Biochemist: A loop phenylalanine, flanked by two acidic residues, sits at the heart of this site on the MIP18 family-like domain-containing protein. The binder is an 80-residue minibinder.

The target sequence is: MVTKEQVYEALKDVIDFELGLDIVSLGLVYDVQVDQEGNVSITMTMTSPACPLAGMILEQAEDRVRQIEGVKDVKINLTFDPPWTPDRMSEELRKRFDL

The starting binder is: GPGPSSAAALAAALKKLRKLMKLRRKAMLKAMKKGDSKLLKKVRKEMREFLEEVDEEHLREIAREMQKLNREILKDLAKQ

Co-folded model of the target and the binder:
Amino acid sequence: MVTKEQVYEALKDVIDFELGLDIVSLGLVYDVQVDQEGNVSITMTMTSPACPLAGMILEQAEDRVRQIEGVKDVKINLTFDPPWTPDRMSEELRKRFDL
Amino acid sequence: GPGPSSAAALAAALKKLRKLMKLRRKAMLKAMKKGDSKLLKKVRKEMREFLEEVDEEHLREIAREMQKLNREILKDLAKQ
Repeated sequence: MVTKEQVYEALKDVIDFELGLDIVSLGLVYDVQVDQEGNVSITMTMTSPACPLAGMILEQAEDRVRQIEGVKDVKINLTFDPPWTPDRMSEELRKRFDL
Repeated sequence: GPGPSSAAALAAALKKLRKLMKLRRKAMLKAMKKGDSKLLKKVRKEMREFLEEVDEEHLREIAREMQKLNREILKDLAKQ
């Protein structure tokens, strides 16, 4: 059975090109849903809507999640609503970095 | 043919990427140790401008090298 926790752990391997920090710690992952059949839906954003590498980050996220045993299908929903701000970063990152 | 010229352009882009990534490492350390993020903000802007100028045909190779270096930097910072 695929869990949300497994998906979040896989997504920690996906690094934002511009900031060089993982997308989970940056707060770019807004929501993860997993059904009993292993269909995964991820709602996420980028630090900027004009990122030229956005497609590659989405590909990396999908690829890493598909590698989880039991995952049947992966859908990534890119959104900019609400817009990302640095306030969404983990407490640890916010204390260390003034972004 | 376009092969040698394209290879030279990619090599130049990779060289600039490596210089920017060394600067990013310094900037992240400075923010982490001193709470001074001014260099980090400057490097973010320079990195975006660099990526906007990279030829589309080279973008995947640049991105691959960039992620390799990002992971190396994060491992190095974890030792600090």

How do they meet?

Structural biologist: The structures and effects on binding described here may be plausible, but all are computed and none is measured. That phenylalanine is target F17. The binder's first helix uses R24 to hydrogen-bond to the backbone of target F17 and E18, its second lies against target E18, L19 and F97, and its third covers target I15, F17 and L53. This design is our first reference, and any candidate with stronger predicted binding replaces it.

Biochemist: What does R60A, in the third helix, do?

Structural biologist: Predicted binding is weaker. The arginine rests on target M56 and forms a salt bridge with E59. Alanine has no charge and only grazes M56, which probably accounts for the loss.

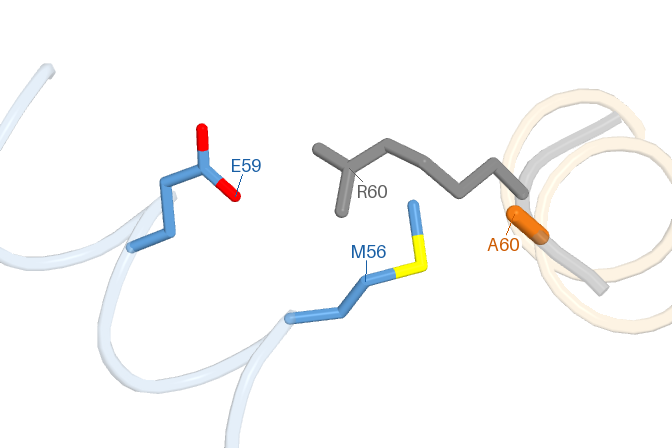
R60A beside target M56 and E59, with the old side chain gray, the new one orange and target residues blue. Here and below, any dashes link polar atoms that lie close in one sampled model; a bond that most other predictions lack is treated as absent in the text.

Biochemist: And R64K, a turn further along?

Structural biologist: Predicted binding is about the same. Neither side chain makes lasting contact with the target, and the charge is conserved. R64 stays.

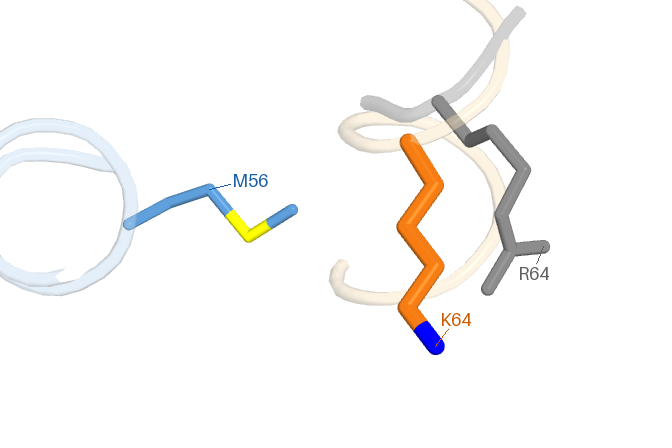
R64K shown with target M56.

Biochemist: What about E52H in the second helix?

Structural biologist: It strengthens predicted binding, so H52 enters the reference. The glutamate has no steady partner, whereas histidine settles against target P52. Its flat ring plausibly suits the proline surface better than a carboxylate that prefers water.

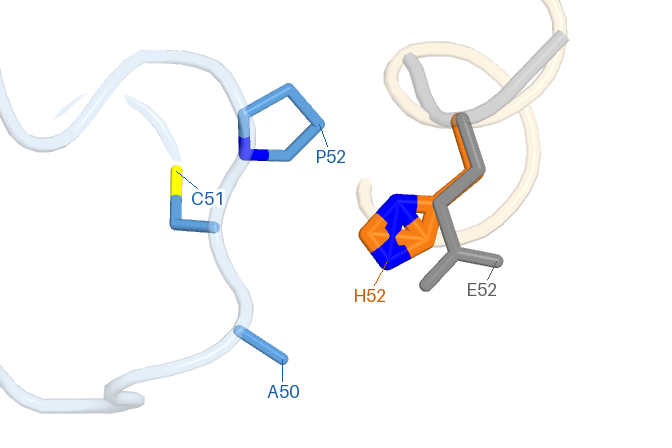
E52H beside target A50, C51 and P52.

Biochemist: How does S37N fare, in the loop after the first helix?

Structural biologist: The prediction hardly moves. Both small polar residues touch target D98 and hydrogen-bond to its backbone, so asparagine seems to do the same job. The reference keeps serine.

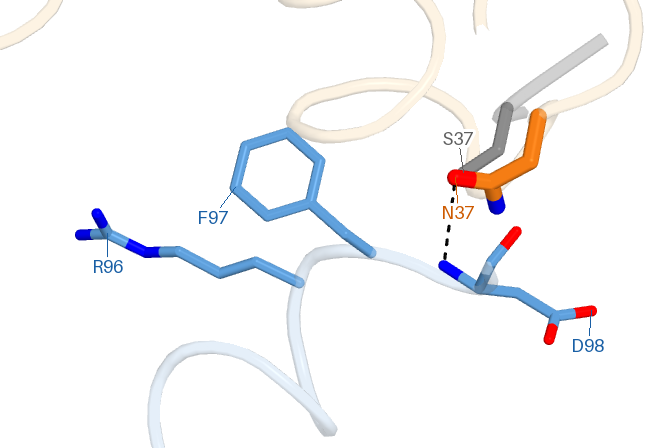
S37N near target R96, F97 and D98.

Biochemist: Suppose R24L in the first helix comes together with R71M in the third?

Structural biologist: Predicted binding is far weaker. In the reference, R24 bonds to the backbone of target F17 and E18, while R71 leans on target I15. The candidate cannot be placed reliably, so its contacts are unknown. Leucine's side chain cannot donate those hydrogen bonds, a likely cause, but this pair doesn't separate the two swaps.

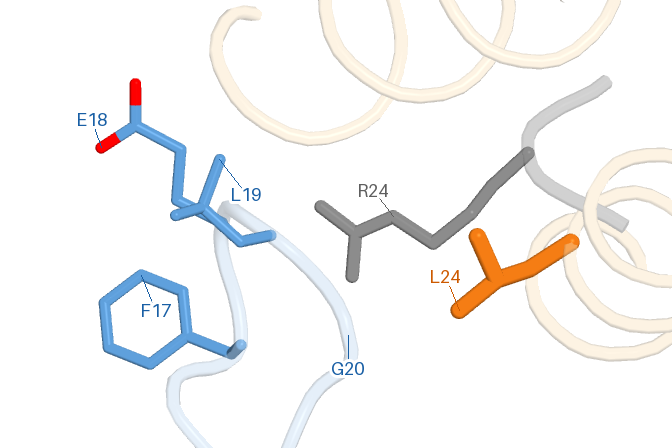
R24L with target F17, E18, L19 and G20.

Biochemist: Back in the loop, what happens with S37M?

Structural biologist: That gives weaker predicted binding. Methionine gives up the hydrogen bond to target D98 and lies against M89 and S90 instead. Binder M32 and R44 pick up contacts, but M28 loses target F97 and L40 loses target L99. A short polar residue may seat this end of the binder better.

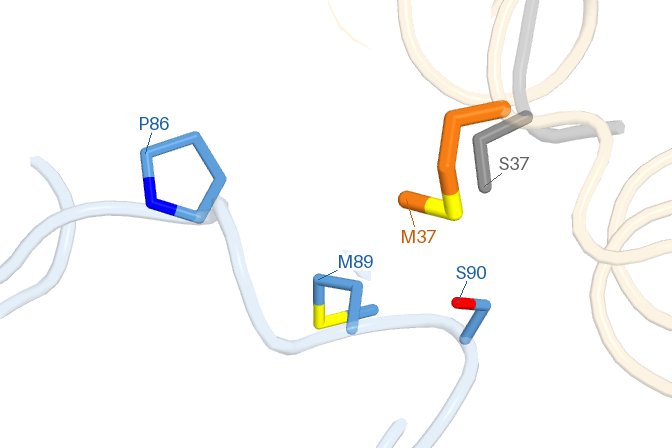
S37M near target P86, M89 and S90, with the old binder laid onto the new pose.

Biochemist: And A63G with D76E, both in the third helix?

Structural biologist: Together they make predicted binding stronger, and both are carried forward. Alanine sits against target F17 and L53, which glycine only brushes, and position 76 has no steady contact either way. Binder L59 gains target P52, while R60 loses target M56. These contacts don't explain the gain, and neither swap can take the credit alone.

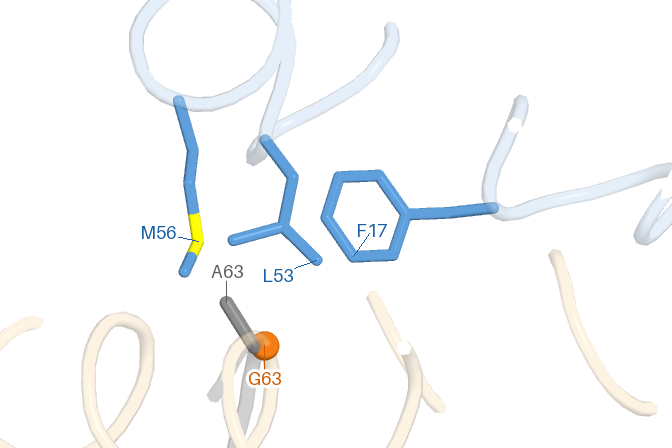
A63G facing target F17, L53 and M56.

Biochemist: What does M32Q do in the first helix?

Structural biologist: It leaves predicted binding essentially unchanged, so M32 remains. Glutamine keeps the contact with target R96 and adds a hydrogen bond to it. Other contacts come and go, including the loss of binder S37's bond to target D98, so the changes may cancel.

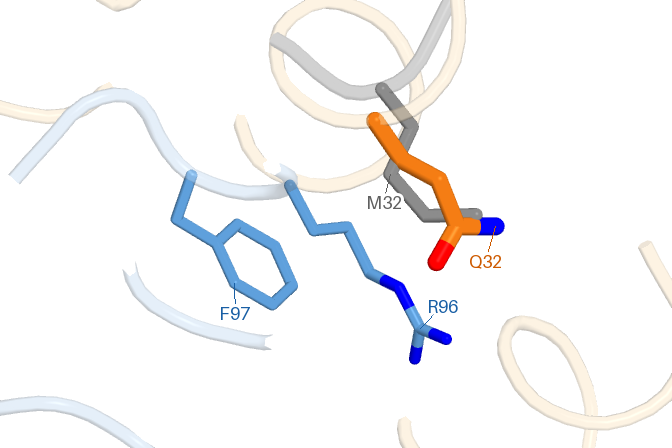
M32Q beside target R96 and F97.

Biochemist: How about L59A, early in the third helix?

Structural biologist: Predicted binding is stronger, and this becomes the reference. Leucine presses on target P52 and L53, while alanine scarcely reaches them. Across the interface, binder R44 gains hydrogen bonds to the backbone of target F97 and D98. Perhaps the smaller side chain lets the whole binder settle differently, since the local contacts alone suggest no benefit.

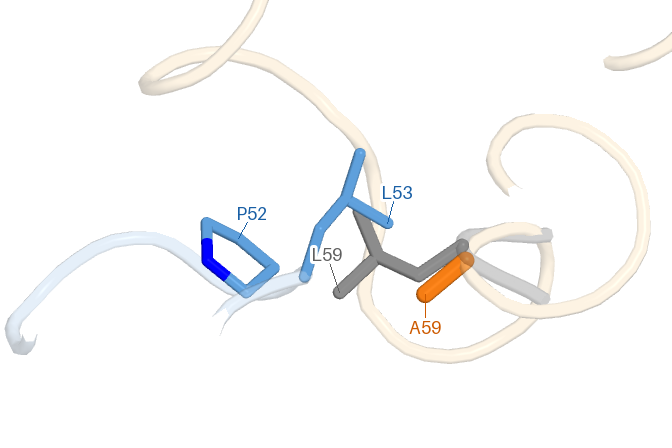
L59A next to target P52 and L53.

Biochemist: And M28Y, in the first helix?

Structural biologist: Here predicted binding weakens. Methionine fits against both L21 and F97 of the target. Tyrosine keeps F97 and bonds to the target L19 backbone, but loses L21, and binder A31 comes off F97. A flexible chain may fill this hydrophobic patch better than a rigid ring.

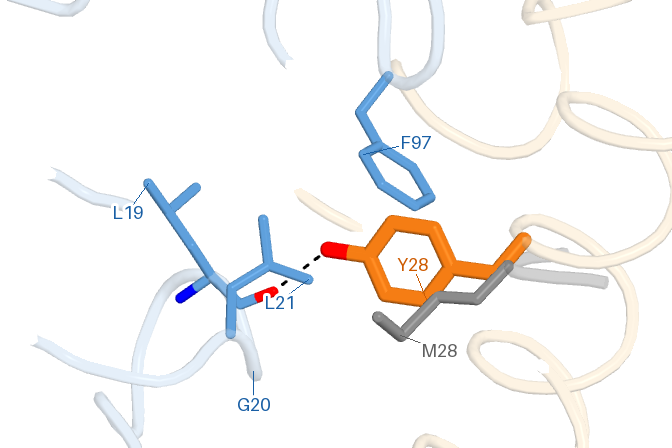
M28Y among target L19, G20, L21 and F97.

Biochemist: What comes of reversing a third-helix charge with R71E?

Structural biologist: Weaker predicted binding. Arginine lies against target I15, whereas glutamate finds no stable contact, and binder R44 trades its backbone bonds for a salt bridge with target E18. An acid may also be unwelcome near target D13.

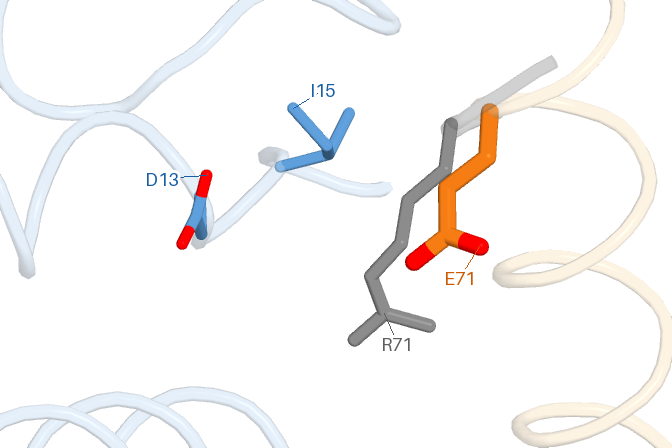
R71E near target D13 and I15.

Biochemist: What about R44E in the second helix, combined with L74N in the third?

Structural biologist: Predicted binding becomes much weaker, with no trustworthy arrangement of the complex. In the reference, R44 touches target L19 and L99 and bonds to the backbone of F97 and D98, while L74 covers target I15 and L21. Both swaps put shorter, polar groups beside hydrophobic surface, so either or both could be responsible.

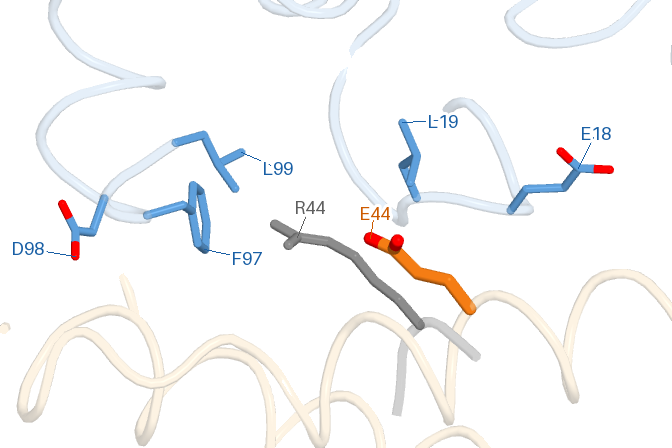
R44E with target E18, L19, F97, D98 and L99.

Biochemist: And R44W on its own?

Structural biologist: Predicted binding comes out stronger, and W44 joins the reference. Tryptophan keeps target L19 and L99, adds M89, and hydrogen-bonds to the backbone of L19 in place of F97 and D98. Binder S37 and K41 lose interactions with target D98, but R24 and M28 now reach target G20. The indole probably suits this patch because it combines a broad nonpolar face with a hydrogen-bond donor.

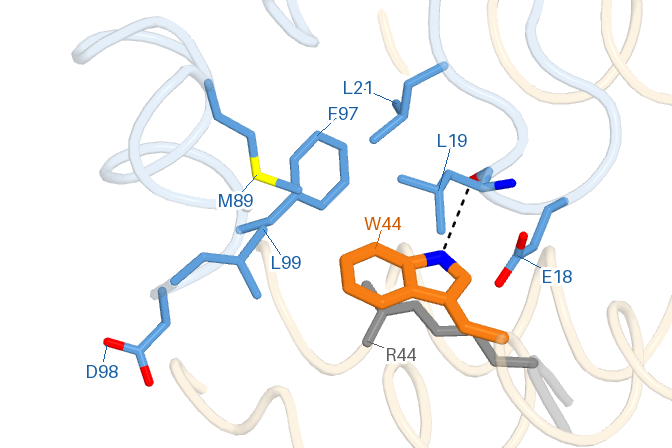
R44W amid target residues including L19, M89, F97 and L99.

Biochemist: How does R60H compare with that reference?

Structural biologist: The two are about level in predicted binding, and R60 is retained. Histidine loses the salt bridge to target E59 and only skims M56. Unlike in the alanine comparison, the arginine here already lacks its packing against M56, so there may be less to lose.

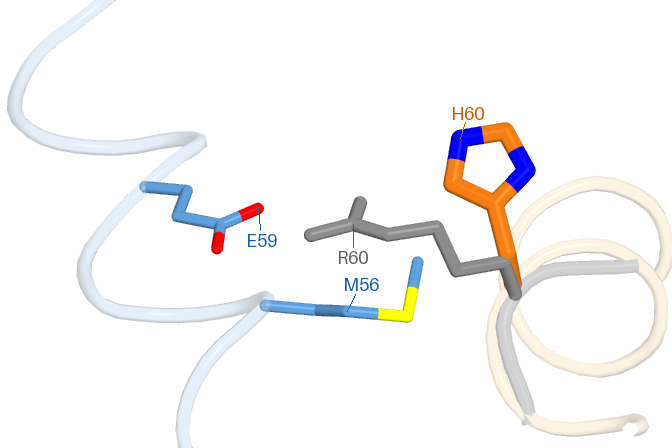
R60H beside target M56 and E59.

Biochemist: What does L51H do in the second helix?

Structural biologist: It makes predicted binding far weaker. Leucine nestles against target F17, E18 and C51. Histidine keeps the first two but loses C51, while binder V54 parts from target L53, and R24 and M28 from target G20. Burying a polar ring in this largely hydrophobic spot is probably costly.

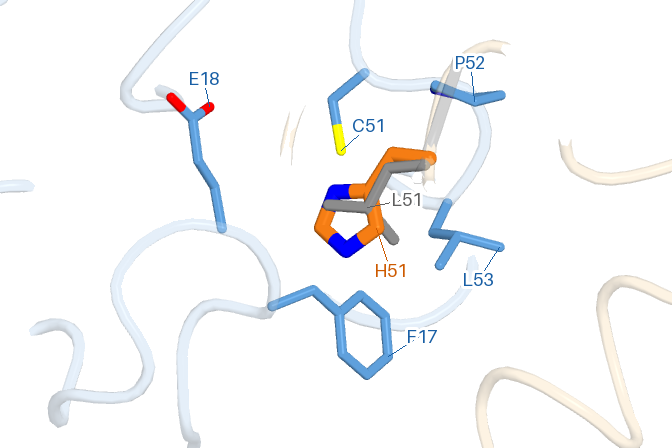
L51H among target F17, E18, C51, P52 and L53.

Biochemist: And R24G, back in the first helix?

Structural biologist: Predicted binding is much weaker, and no dependable pose emerges. Glycine removes the side chain that bonds to the backbone of target F17 and E18 and touches G20. As a single swap, it points to R24 as an anchor, although glycine may also loosen the helix.

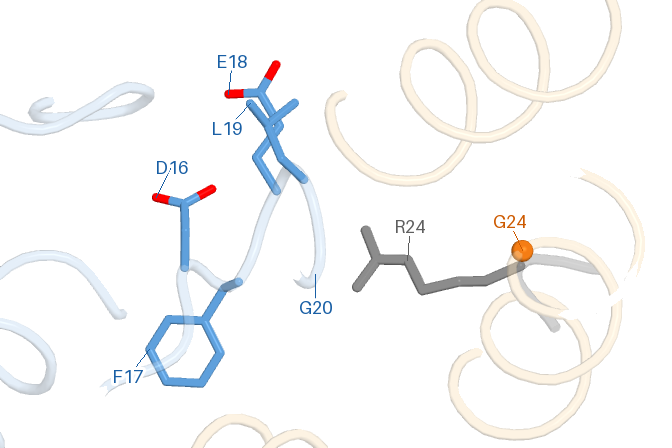
R24G laid onto the earlier design's pose, beside target D16 through G20.

Biochemist: What about R24P?

Structural biologist: Again, far weaker predicted binding, with the binder's placement uncertain. Proline cannot make arginine's bonds to the target loop and tends to distort helices. Helix-friendly leucine fares similarly in the earlier pair, so the missing arginine is the simplest shared explanation.

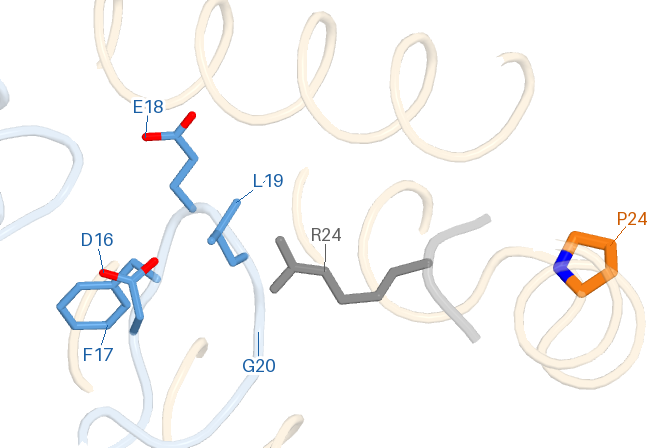
R24P laid onto the earlier design's pose, beside target D16 through G20.

Biochemist: What if G63A puts the alanine back?

Structural biologist: There is no real change in predicted binding, so G63 stays. Alanine regains contact with target F17 and L53, while binder R71 slips off target I15. Either small residue seems acceptable, which cautions against crediting glycine for the earlier paired gain.

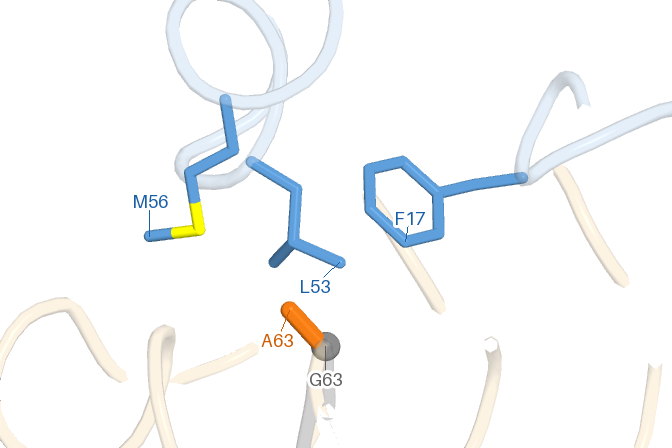
G63A facing target F17, L53 and M56.

Biochemist: And L51M?

Structural biologist: Predicted binding holds steady, and the reference keeps leucine. Methionine preserves the contacts with target F17, E18 and C51 and adds L53, which binder V54 loses. Set beside histidine, this suggests that the position needs hydrophobic character more than one exact shape.

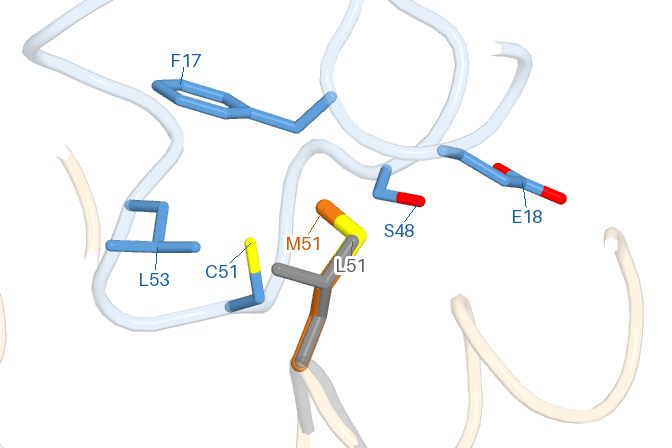
L51M among target F17, E18, S48, C51 and L53.

Biochemist: Which candidate ranks highest overall?

Structural biologist: The one carrying R44W, E52H, L59A, A63G and D76E. Its predicted binding is far stronger than the starting design's, and its interface is modelled with confidence.

Its sequence is: GPGPSSAAALAAALKKLRKLMKLRRKAMLKAMKKGDSKLLKKVWKEMREFLHEVDEEHAREIGREMQKLNREILKELAKQ

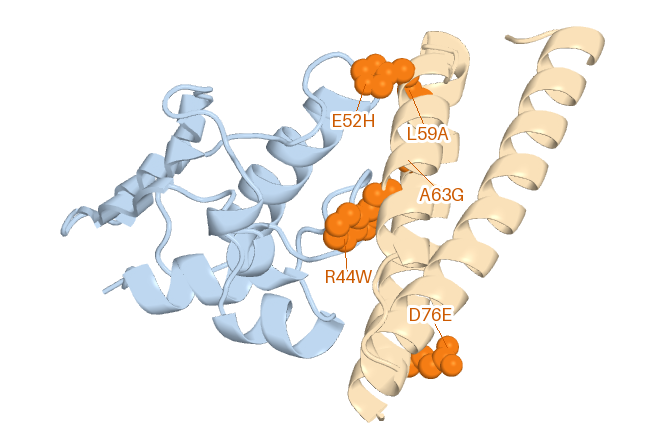
The whole final complex, with the target pale blue, the binder pale orange and side chains that differ from the start as orange spheres.

Biochemist: So what does this target want from a binder?

Structural biologist: The predictions favor hydrogen bonds to the backbone of its F17 loop, surrounded by hydrophobic packing. On the binder, that means arginine at 24, tryptophan at 44, and leucine or methionine at 51. Binder Q67 also bonds to that loop and L74 covers target I15, though neither is varied alone.

Around that core, they favor methionine at 28 against target L21 and F97, a small polar residue at 37 for the target D98 backbone, histidine at 52 by the target's A50 to P52 stretch, and arginine at 71 over target I15. Small residues suit binder positions 59 and 63, and position 60 accepts arginine or histidine.

They argue against replacing binder R24, burying a polar ring at 51, or pairing glutamate at 44 with asparagine at 74. Tyrosine at 28, methionine at 37, alanine at 60 and glutamate at 71 carry smaller predicted penalties.